# Editing a minibinder against creatinine amidohydrolase

Target, creatinine amidohydrolase from Eubacteriales: MRLRNLSWKQFKELDREKPVIIPTGAIEVYGPHLPMGGDAIVAEKVADMIGDKLDLLITPTIEMGDSLSLLTPEFPGTMVIKPEHFKGYLEDVCLSLIRWGFKKIFFLNTHVSNVFMITQLGWELEDQYQIRCASMDWWRFIQPYCEGVCEYSGMMAHGHASEAGTSVLKYLTPELVHDEEAVCTSELFEDKFPEFKQYIKFDKYTDTGTLGDATKGTAEKGKVIVERSVNRIVAFIEEYYK

Starting binder: FTFSDDDEDDLALLRIHQQRFDDLLDRLNAGDYGGMTREEIRALMKYYADRYYAASRRWWARH

A model of the two together, with the target as the first chain:
Amino acid sequence: MRLRNLSWKQFKELDREKPVIIPTGAIEVYGPHLPMGGDAIVAEKVADMIGDKLDLLITPTIEMGDSLSLLTPEFPGTMVIKPEHFKGYLEDVCLSLIRWGFKKIFFLNTHVSNVFMITQLGWELEDQYQIRCASMDWWRFIQPYCEGVCEYSGMMAHGHASEAGTSVLKYLTPELVHDEEAVCTSELFEDKFPEFKQYIKFDKYTDTGTLGDATKGTAEKGKVIVERSVNRIVAFIEEYYK
Amino acid sequence: FTFSDDDEDDLALLRIHQQRFDDLLDRLNAGDYGGMTREEIRALMKYYADRYYAASRRWWARH
């Protein structure tokens, strides 16, 4: 159930012993064919599926994260939130829930650059309050569930807006996918000196905003990946927060 | 806008420190402490998080 849809009387009746889900995502370049809110959309919809199965409260999605590593003038539209502001806003959301008696918080995160902020916040909250936290990095979490489903492994399936990402978005929000724009983009930068640290920006790896093969994405693949993910997260929540 | 050499350096450092933090998080979750205590791993993770924040602040100070 979504927090923003509840009246205060409905909120008053909630079971404070149940965990609350806080979805977090990003707005960033995500190929030519996927909405830039892909991370936020996935976090929201996966959280809804889990919340419906377990009858859990879900906060509004934190739709913008720290996408600075994806910021480039070549691909417009990436939104960047300072790490301190992201962590501080998320902290204030958590403190409000704690004030109203929630003791169990699950961060459903879909953006890799949010991981360290959420991890540190979760430890700080557990250290300062009698609560229990857990978090995840959803795109990394799902990679084993693509075995036997995706045609590729590695970057070609999981690079950026490629087979797995396209498949998931085609399943969750097909109306926002511009399938005619989906492309295969392998890494443009040829690394002749892999033993040296090189400071290569995102637009040197891709001229489309996709890394990997988005043309292999299907809604059927997305359904299997998402359903496997939801089933595993439900099992975790039921065990960890009992 | 355009990126200077300093902008490119700071963006690369974001990726490096994030990866180092995430690698340590994986080890912590797997119980692979490599001769460190749990508290020592968390402190090292905080060090990389602080390096990420520093690179981010430098970028923001120019933009």

The binder's two helices lie across a largely hydrophobic patch that includes the target's Leu68, Pro83, Phe116 and Trp123, bordered by charged residues such as Glu84, Arg140 and Lys201. All structures and binding changes here are computed, with none measured in the lab.

Each mutant is made from, and compared with, the best design so far. Edited residues belong to the binder, and the partners they touch belong to the target.

## Tyrosine in place of Phe3, glutamate in place of Arg57

Problem: Phe3, in the binder's opening loop, rests on the target's Leu71, Thr72 and Pro73. Arg57, in the second helix, forms a salt bridge with Glu84. Are these edits worth making?

Solution: Probably not; binding is predicted to fall. Tyr3 hydrogen-bonds to the Leu71 backbone, but Glu57 puts like charges together at Glu84. Repulsion may outweigh the new bond.

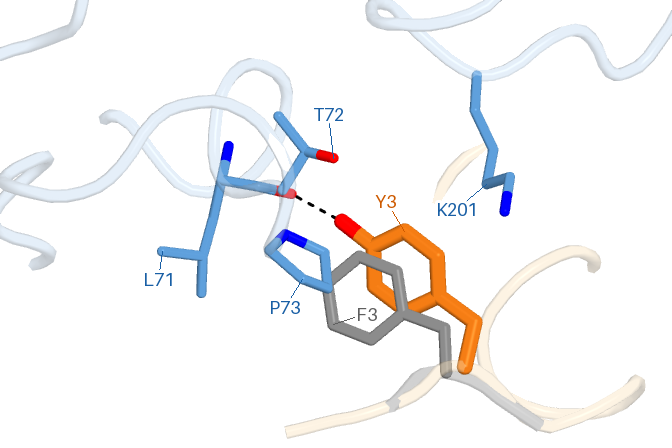
Tyrosine in place of Phe3 near Leu71, Thr72, Pro73 and Lys201, with the old side chain gray, the new one orange and target residues blue. Here and below, any dashes link polar atoms that lie close in one sampled model; the text goes by what most predictions agree on, which may be fewer bonds.

## Arginine in place of Asp9, histidine in place of Trp60

Problem: Asp9, in the first helix, has no lasting target contact. Trp60, late in the second, touches Val80 and Lys82. Does this pair improve binding, or is it a liability?

Solution: It improves predicted binding, and both edits carry forward. Arg9 finds no steady partner either, and His60 keeps only Lys82. These contacts don't explain the gain.

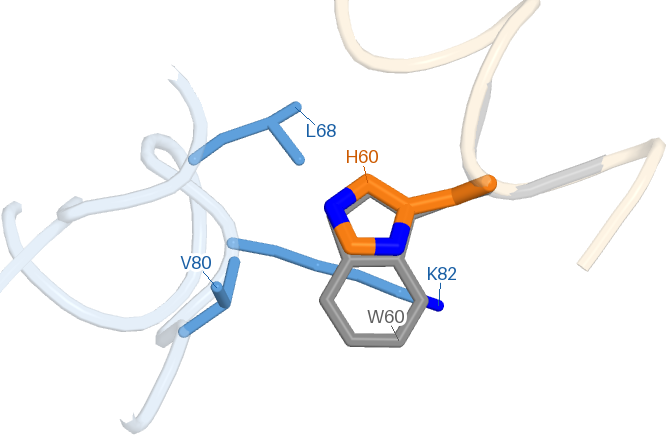
Histidine in place of Trp60, with the target's Leu68, Val80 and Lys82.

## Histidine in place of Arg38, glycine in place of Tyr53

Problem: In the second helix, Arg38 grazes the target's Trp123, while Tyr53 lies against Pro83, Glu84 and Phe116. Is this mutant likely to be stickier?

Solution: No, it is predicted to be far less sticky, and it cannot be placed reliably on the target. Glycine removes a broad packing surface and tends to destabilize helices, making it the likelier cause.

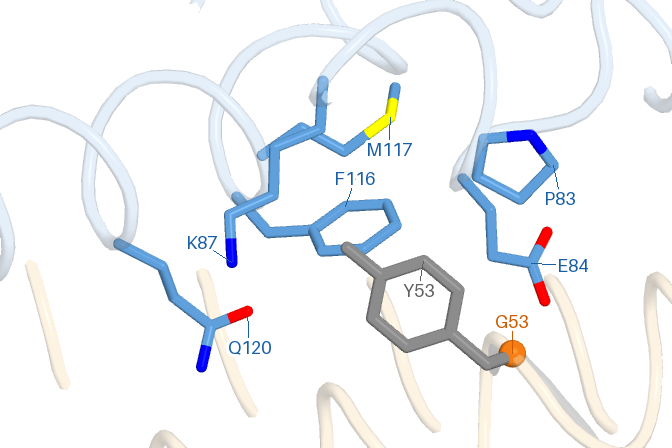
Glycine in place of Tyr53, laid onto the earlier pose near the target's Pro83, Glu84 and Phe116.

## Glutamate in place of both Asp26 and Tyr53

Problem: Asp26, in the first helix, pairs with the target's Arg140, and Tyr53 covers Pro83, Glu84 and Phe116. Are two glutamates worth trying?

Solution: Probably not; predicted binding drops steeply, and the binder's position becomes uncertain. Glu26 preserves the charge, so suspicion falls on Glu53, which would bring an acid against hydrophobic residues and the acidic Glu84.

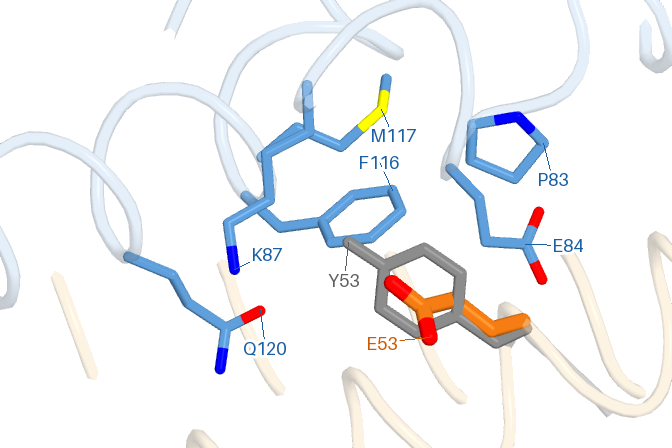
Glutamate in place of Tyr53, overlaid on the earlier pose near the target's Pro83, Glu84 and Phe116.

## Phenylalanine in place of Glu8, arginine in place of Asp26

Problem: Both first-helix acids form salt bridges, Glu8 with the target's Lys201 and Asp26 with Arg140. Do these edits help or hurt?

Solution: They are predicted to hurt badly. Phe8 still touches Lys201 but cannot pair with its charge, and Arg26 probably repels Arg140.

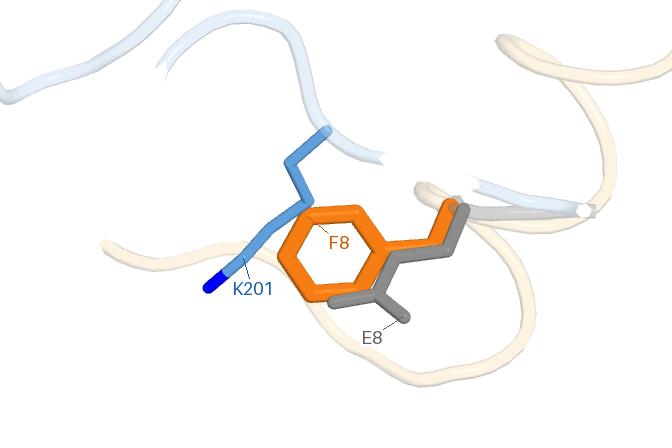
Phenylalanine in place of Glu8, beside the target's Lys201.

## Tyrosine in place of both Asp26 and His60

Problem: Asp26 offsets the charge of the target's Arg140, and His60 leans on Lys82. Are tyrosines likely to tighten the grip?

Solution: No, a much weaker grip is expected. Tyr60 reaches Val80 as well as Lys82, while Tyr26 touches Arg140 without a salt bridge. The lost charge pair may matter, though either edit could be responsible.

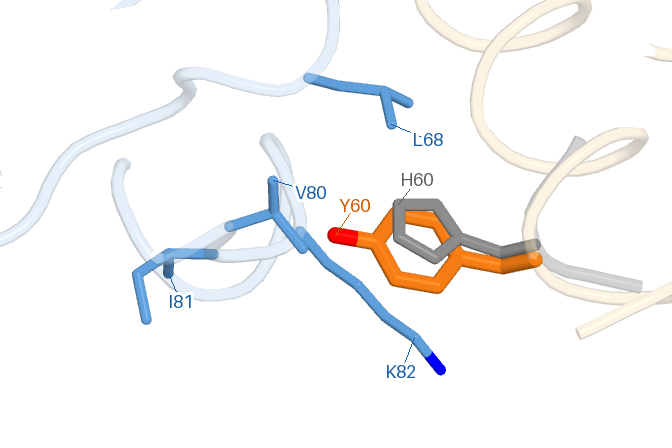
Tyrosine in place of His60, with the target's Leu68, Val80, Ile81 and Lys82.

## Aspartate in place of Gln18, threonine in place of Tyr53

Problem: Gln18, midway along the first helix, touches the target's Val112 and hydrogen-bonds to Ser113. Tyr53 sits on Pro83, Glu84 and Phe116. Is this pair worthwhile?

Solution: Probably not; a large loss is predicted, with no dependable binding pose. All three Tyr53 replacements share this result, suggesting that its ring matters, although each comes with a second edit.

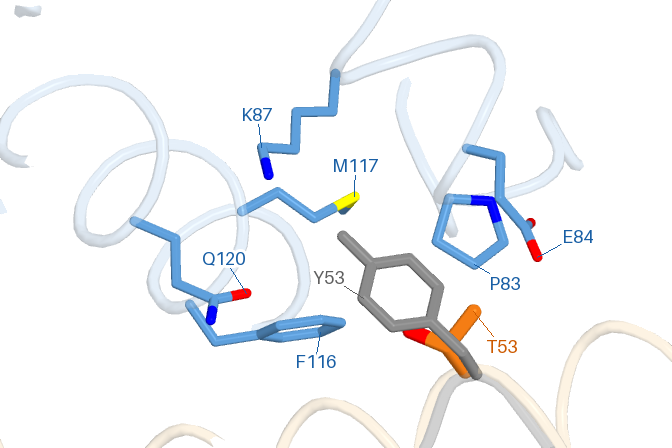
Threonine in place of Tyr53, set onto the earlier pose near the target's Pro83, Glu84 and Phe116.

## Leucine in place of Glu8

Problem: Glu8 lies along the target's Lys201 and pairs with its charge. Is leucine an improvement or a liability?

Solution: Neither; predicted binding is about the same, and Glu8 stays. Leu8 keeps the packing without the salt bridge. That bridge seems dispensable, which points toward Arg26 as the trouble in the earlier Phe8 mutant.

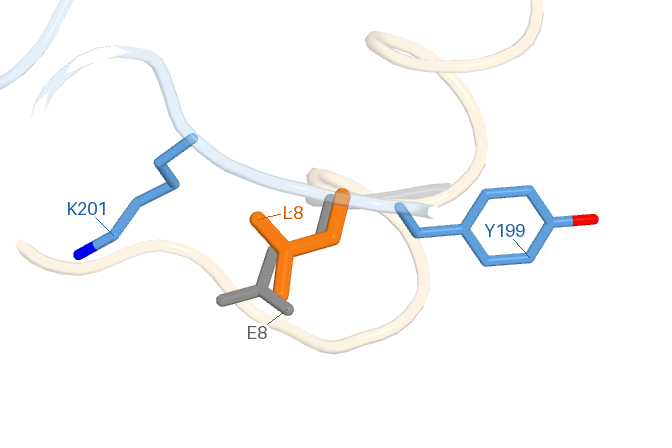
Leucine in place of Glu8, with the target's Tyr199 and Lys201.

## Valine in place of Ile16, tyrosine in place of Trp59

Problem: Ile16, in the first helix, meets the target's Tyr199. Trp59, in the second, covers Leu68 and Leu71. Are these edits likely to make the binder stickier?

Solution: No, it is predicted to be less sticky. Both new residues keep the same partners, but being smaller, they may bury less hydrophobic surface.

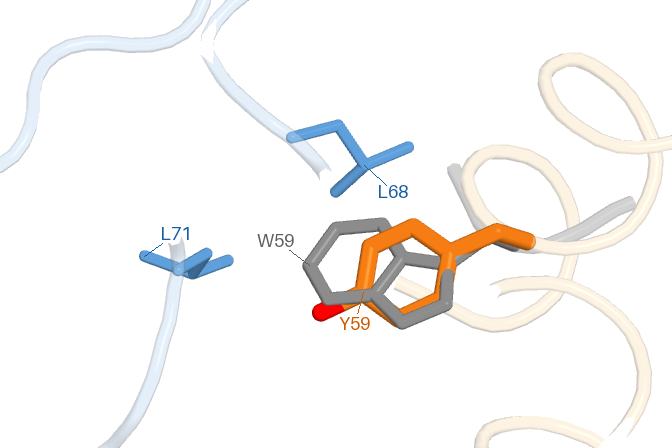
Tyrosine in place of Trp59, with the target's Leu68 and Leu71.

## Isoleucine in place of Leu11

Problem: Leu11, in the first helix, nestles against the target's Leu68. Is its isomer worth a try?

Solution: Probably, yes. A gain in binding is predicted, and the edit carries forward. Ile11 touches Ser69 as well as Leu68, so branching nearer the backbone may fit this surface better.

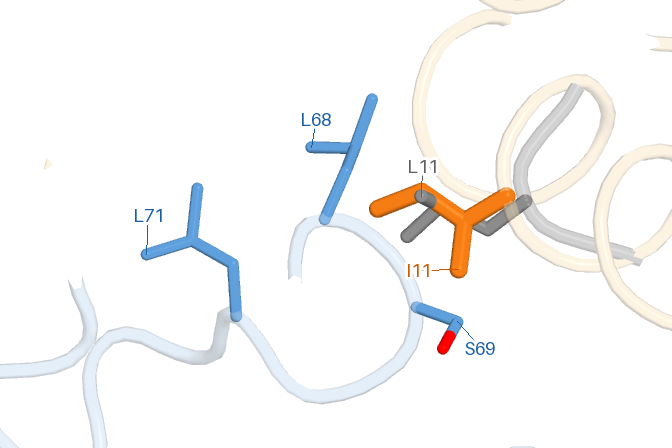
Isoleucine in place of Leu11, with the target's Leu68, Ser69 and Leu71.

## Valine in place of Trp59

Problem: Trp59 spans the target's Leu68 and Leu71. Does valine improve binding, or is it a liability?

Solution: It is a serious predicted liability. Val59 reaches only Leu68, the binder shifts, and its Phe3 leaves Leu71, Thr72 and Pro73. Together with the tyrosine mutant, this suggests that the spot needs tryptophan's bulk.

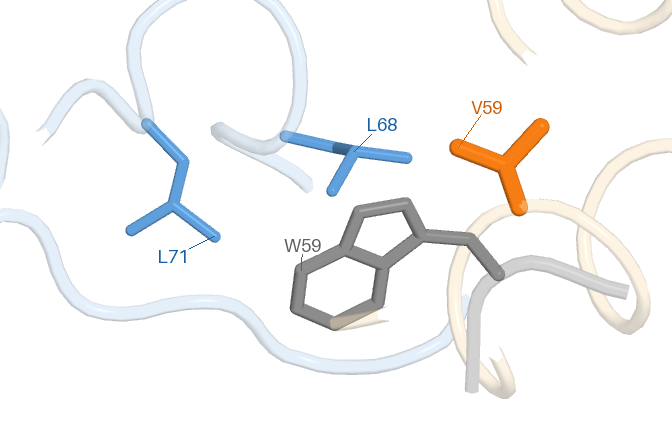
Valine in place of Trp59, with the target's Leu68 and Leu71.

## Glycine in place of Arg42, glutamine in place of Arg57

Problem: In the second helix, Arg42 lies on the target's Trp123 and pairs with Asp127, while Arg57 pairs with Glu84. Is tighter binding likely?

Solution: No, weaker binding is expected. Neither replacement holds a steady target contact. The lost salt bridges and Trp123 packing probably account for the decline, in unknown shares.

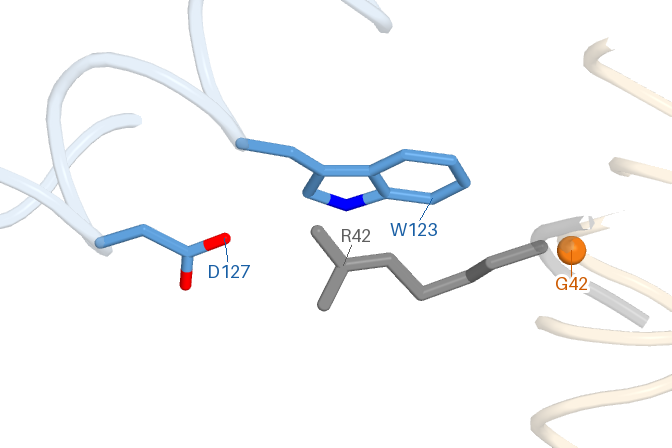
Glycine in place of Arg42, with the target's Trp123 and Asp127.

## Tyrosine in place of Gln18, asparagine in place of Asp22

Problem: Gln18 touches the target's Val112 and hydrogen-bonds to Ser113. A turn away, Asp22 just brushes Val112 and Val115. Are these edits worth it?

Solution: Probably, yes; predicted binding rises, and both carry forward. Tyr18 keeps its partners without the hydrogen bond, and Asn22 settles against Val115, though the binder's Arg42 loses its bridge to Asp127. A ring and an uncharged amide may suit this valine-rich surface better.

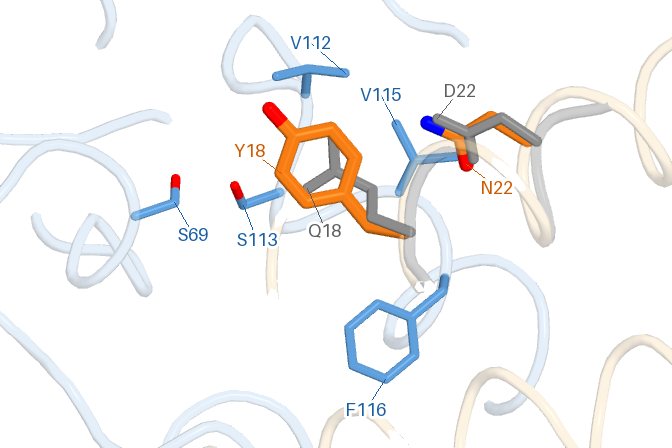
Tyrosine in place of Gln18 and asparagine in place of Asp22, near the target's Val112, Ser113 and Val115.

## Leucine in place of Phe3, glutamate in place of Tyr18

Problem: Phe3 rests on the target's Leu71, Thr72 and Pro73, and Tyr18 on Val112 and Ser113. Does this pair help or hinder?

Solution: It hinders predicted binding. Leu3 retains only Pro73. Glu18 restores the hydrogen bond to Ser113 but brings a charge beside Val112. Losing either ring could explain the drop.

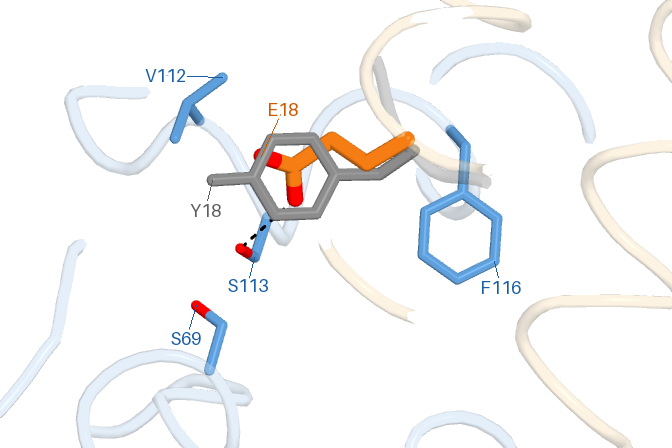
Glutamate in place of Tyr18, with the target's Ser69, Val112, Ser113 and Phe116.

## Glutamate in place of Tyr52

Problem: Tyr52, in the second helix, hydrogen-bonds to the target's Asp66 and fits against Pro83 and Phe116. Is glutamate likely to make the binder stickier?

Solution: No, it is predicted to be far less sticky, with no trustworthy placement on the target. Glutamate probably forfeits both the ring packing and the hydrogen bond while repelling Asp66.

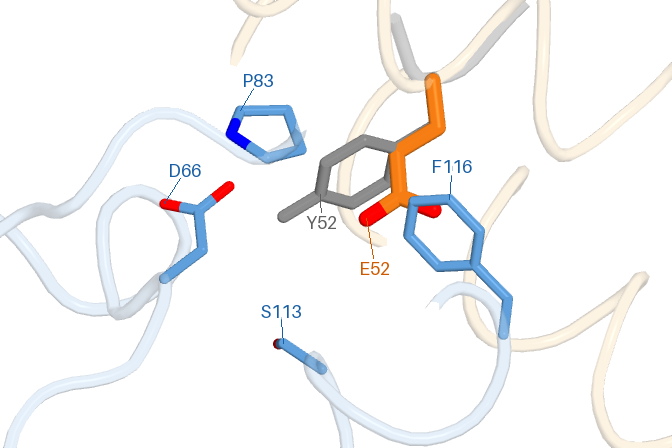
Glutamate in place of Tyr52, laid onto the earlier pose near the target's Asp66, Pro83 and Phe116.

## Glutamine in place of His60

Problem: His60 rests against the target's Lys82. Is glutamine worth trying?

Solution: Probably not; predicted binding falls sharply. Gln60 still touches Lys82, while the binder's Asn22 loses Val115 and its Tyr53 loses Glu84. These small changes don't explain so large a drop.

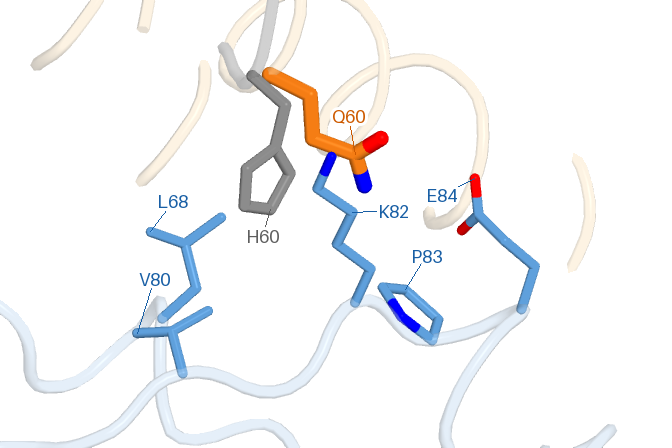
Glutamine in place of His60, near the target's Val80, Lys82 and Pro83.

## What the target wants

The best design overall carries Arg9, Ile11, Tyr18, Asn22 and His60. Its interface is modelled confidently, and it is predicted to bind far better than the starting binder.

Final binder: FTFSDDDERDIALLRIHYQRFNDLLDRLNAGDYGGMTREEIRALMKYYADRYYAASRRWHARH

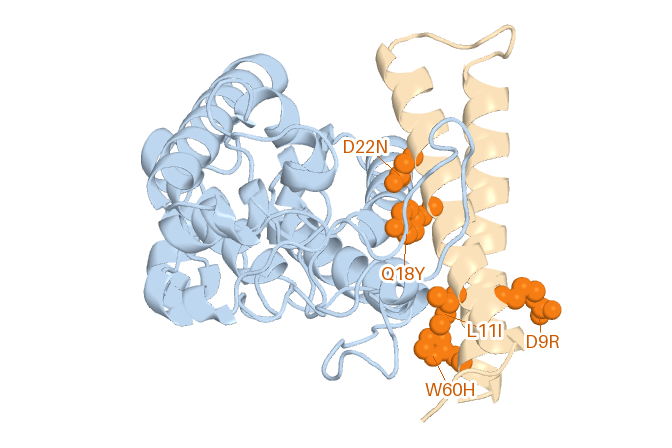
The final complex, with the target pale blue, the binder pale orange and the changed side chains as orange spheres.

The predictions favor large aromatic residues in the binder's second helix: Tyr52 and Tyr53 over the target's Pro83 and Phe116, and Trp59 across Leu68 and Leu71. They also favor the binder's Ile11 against Leu68 and Ser69, and Tyr18 with Asn22 along Val112, Ser113 and Val115. Histidine is preferred at binder position 60, for unclear reasons.

Evidence from paired edits supports keeping the binder's Phe3 and Arg42, an acid at position 26 facing the target's Arg140, and a base at 57 facing Glu84. The charge at binder position 8 appears optional. The predictions argue against shrinking the aromatic anchors, putting acids in their places, or setting like charges face to face.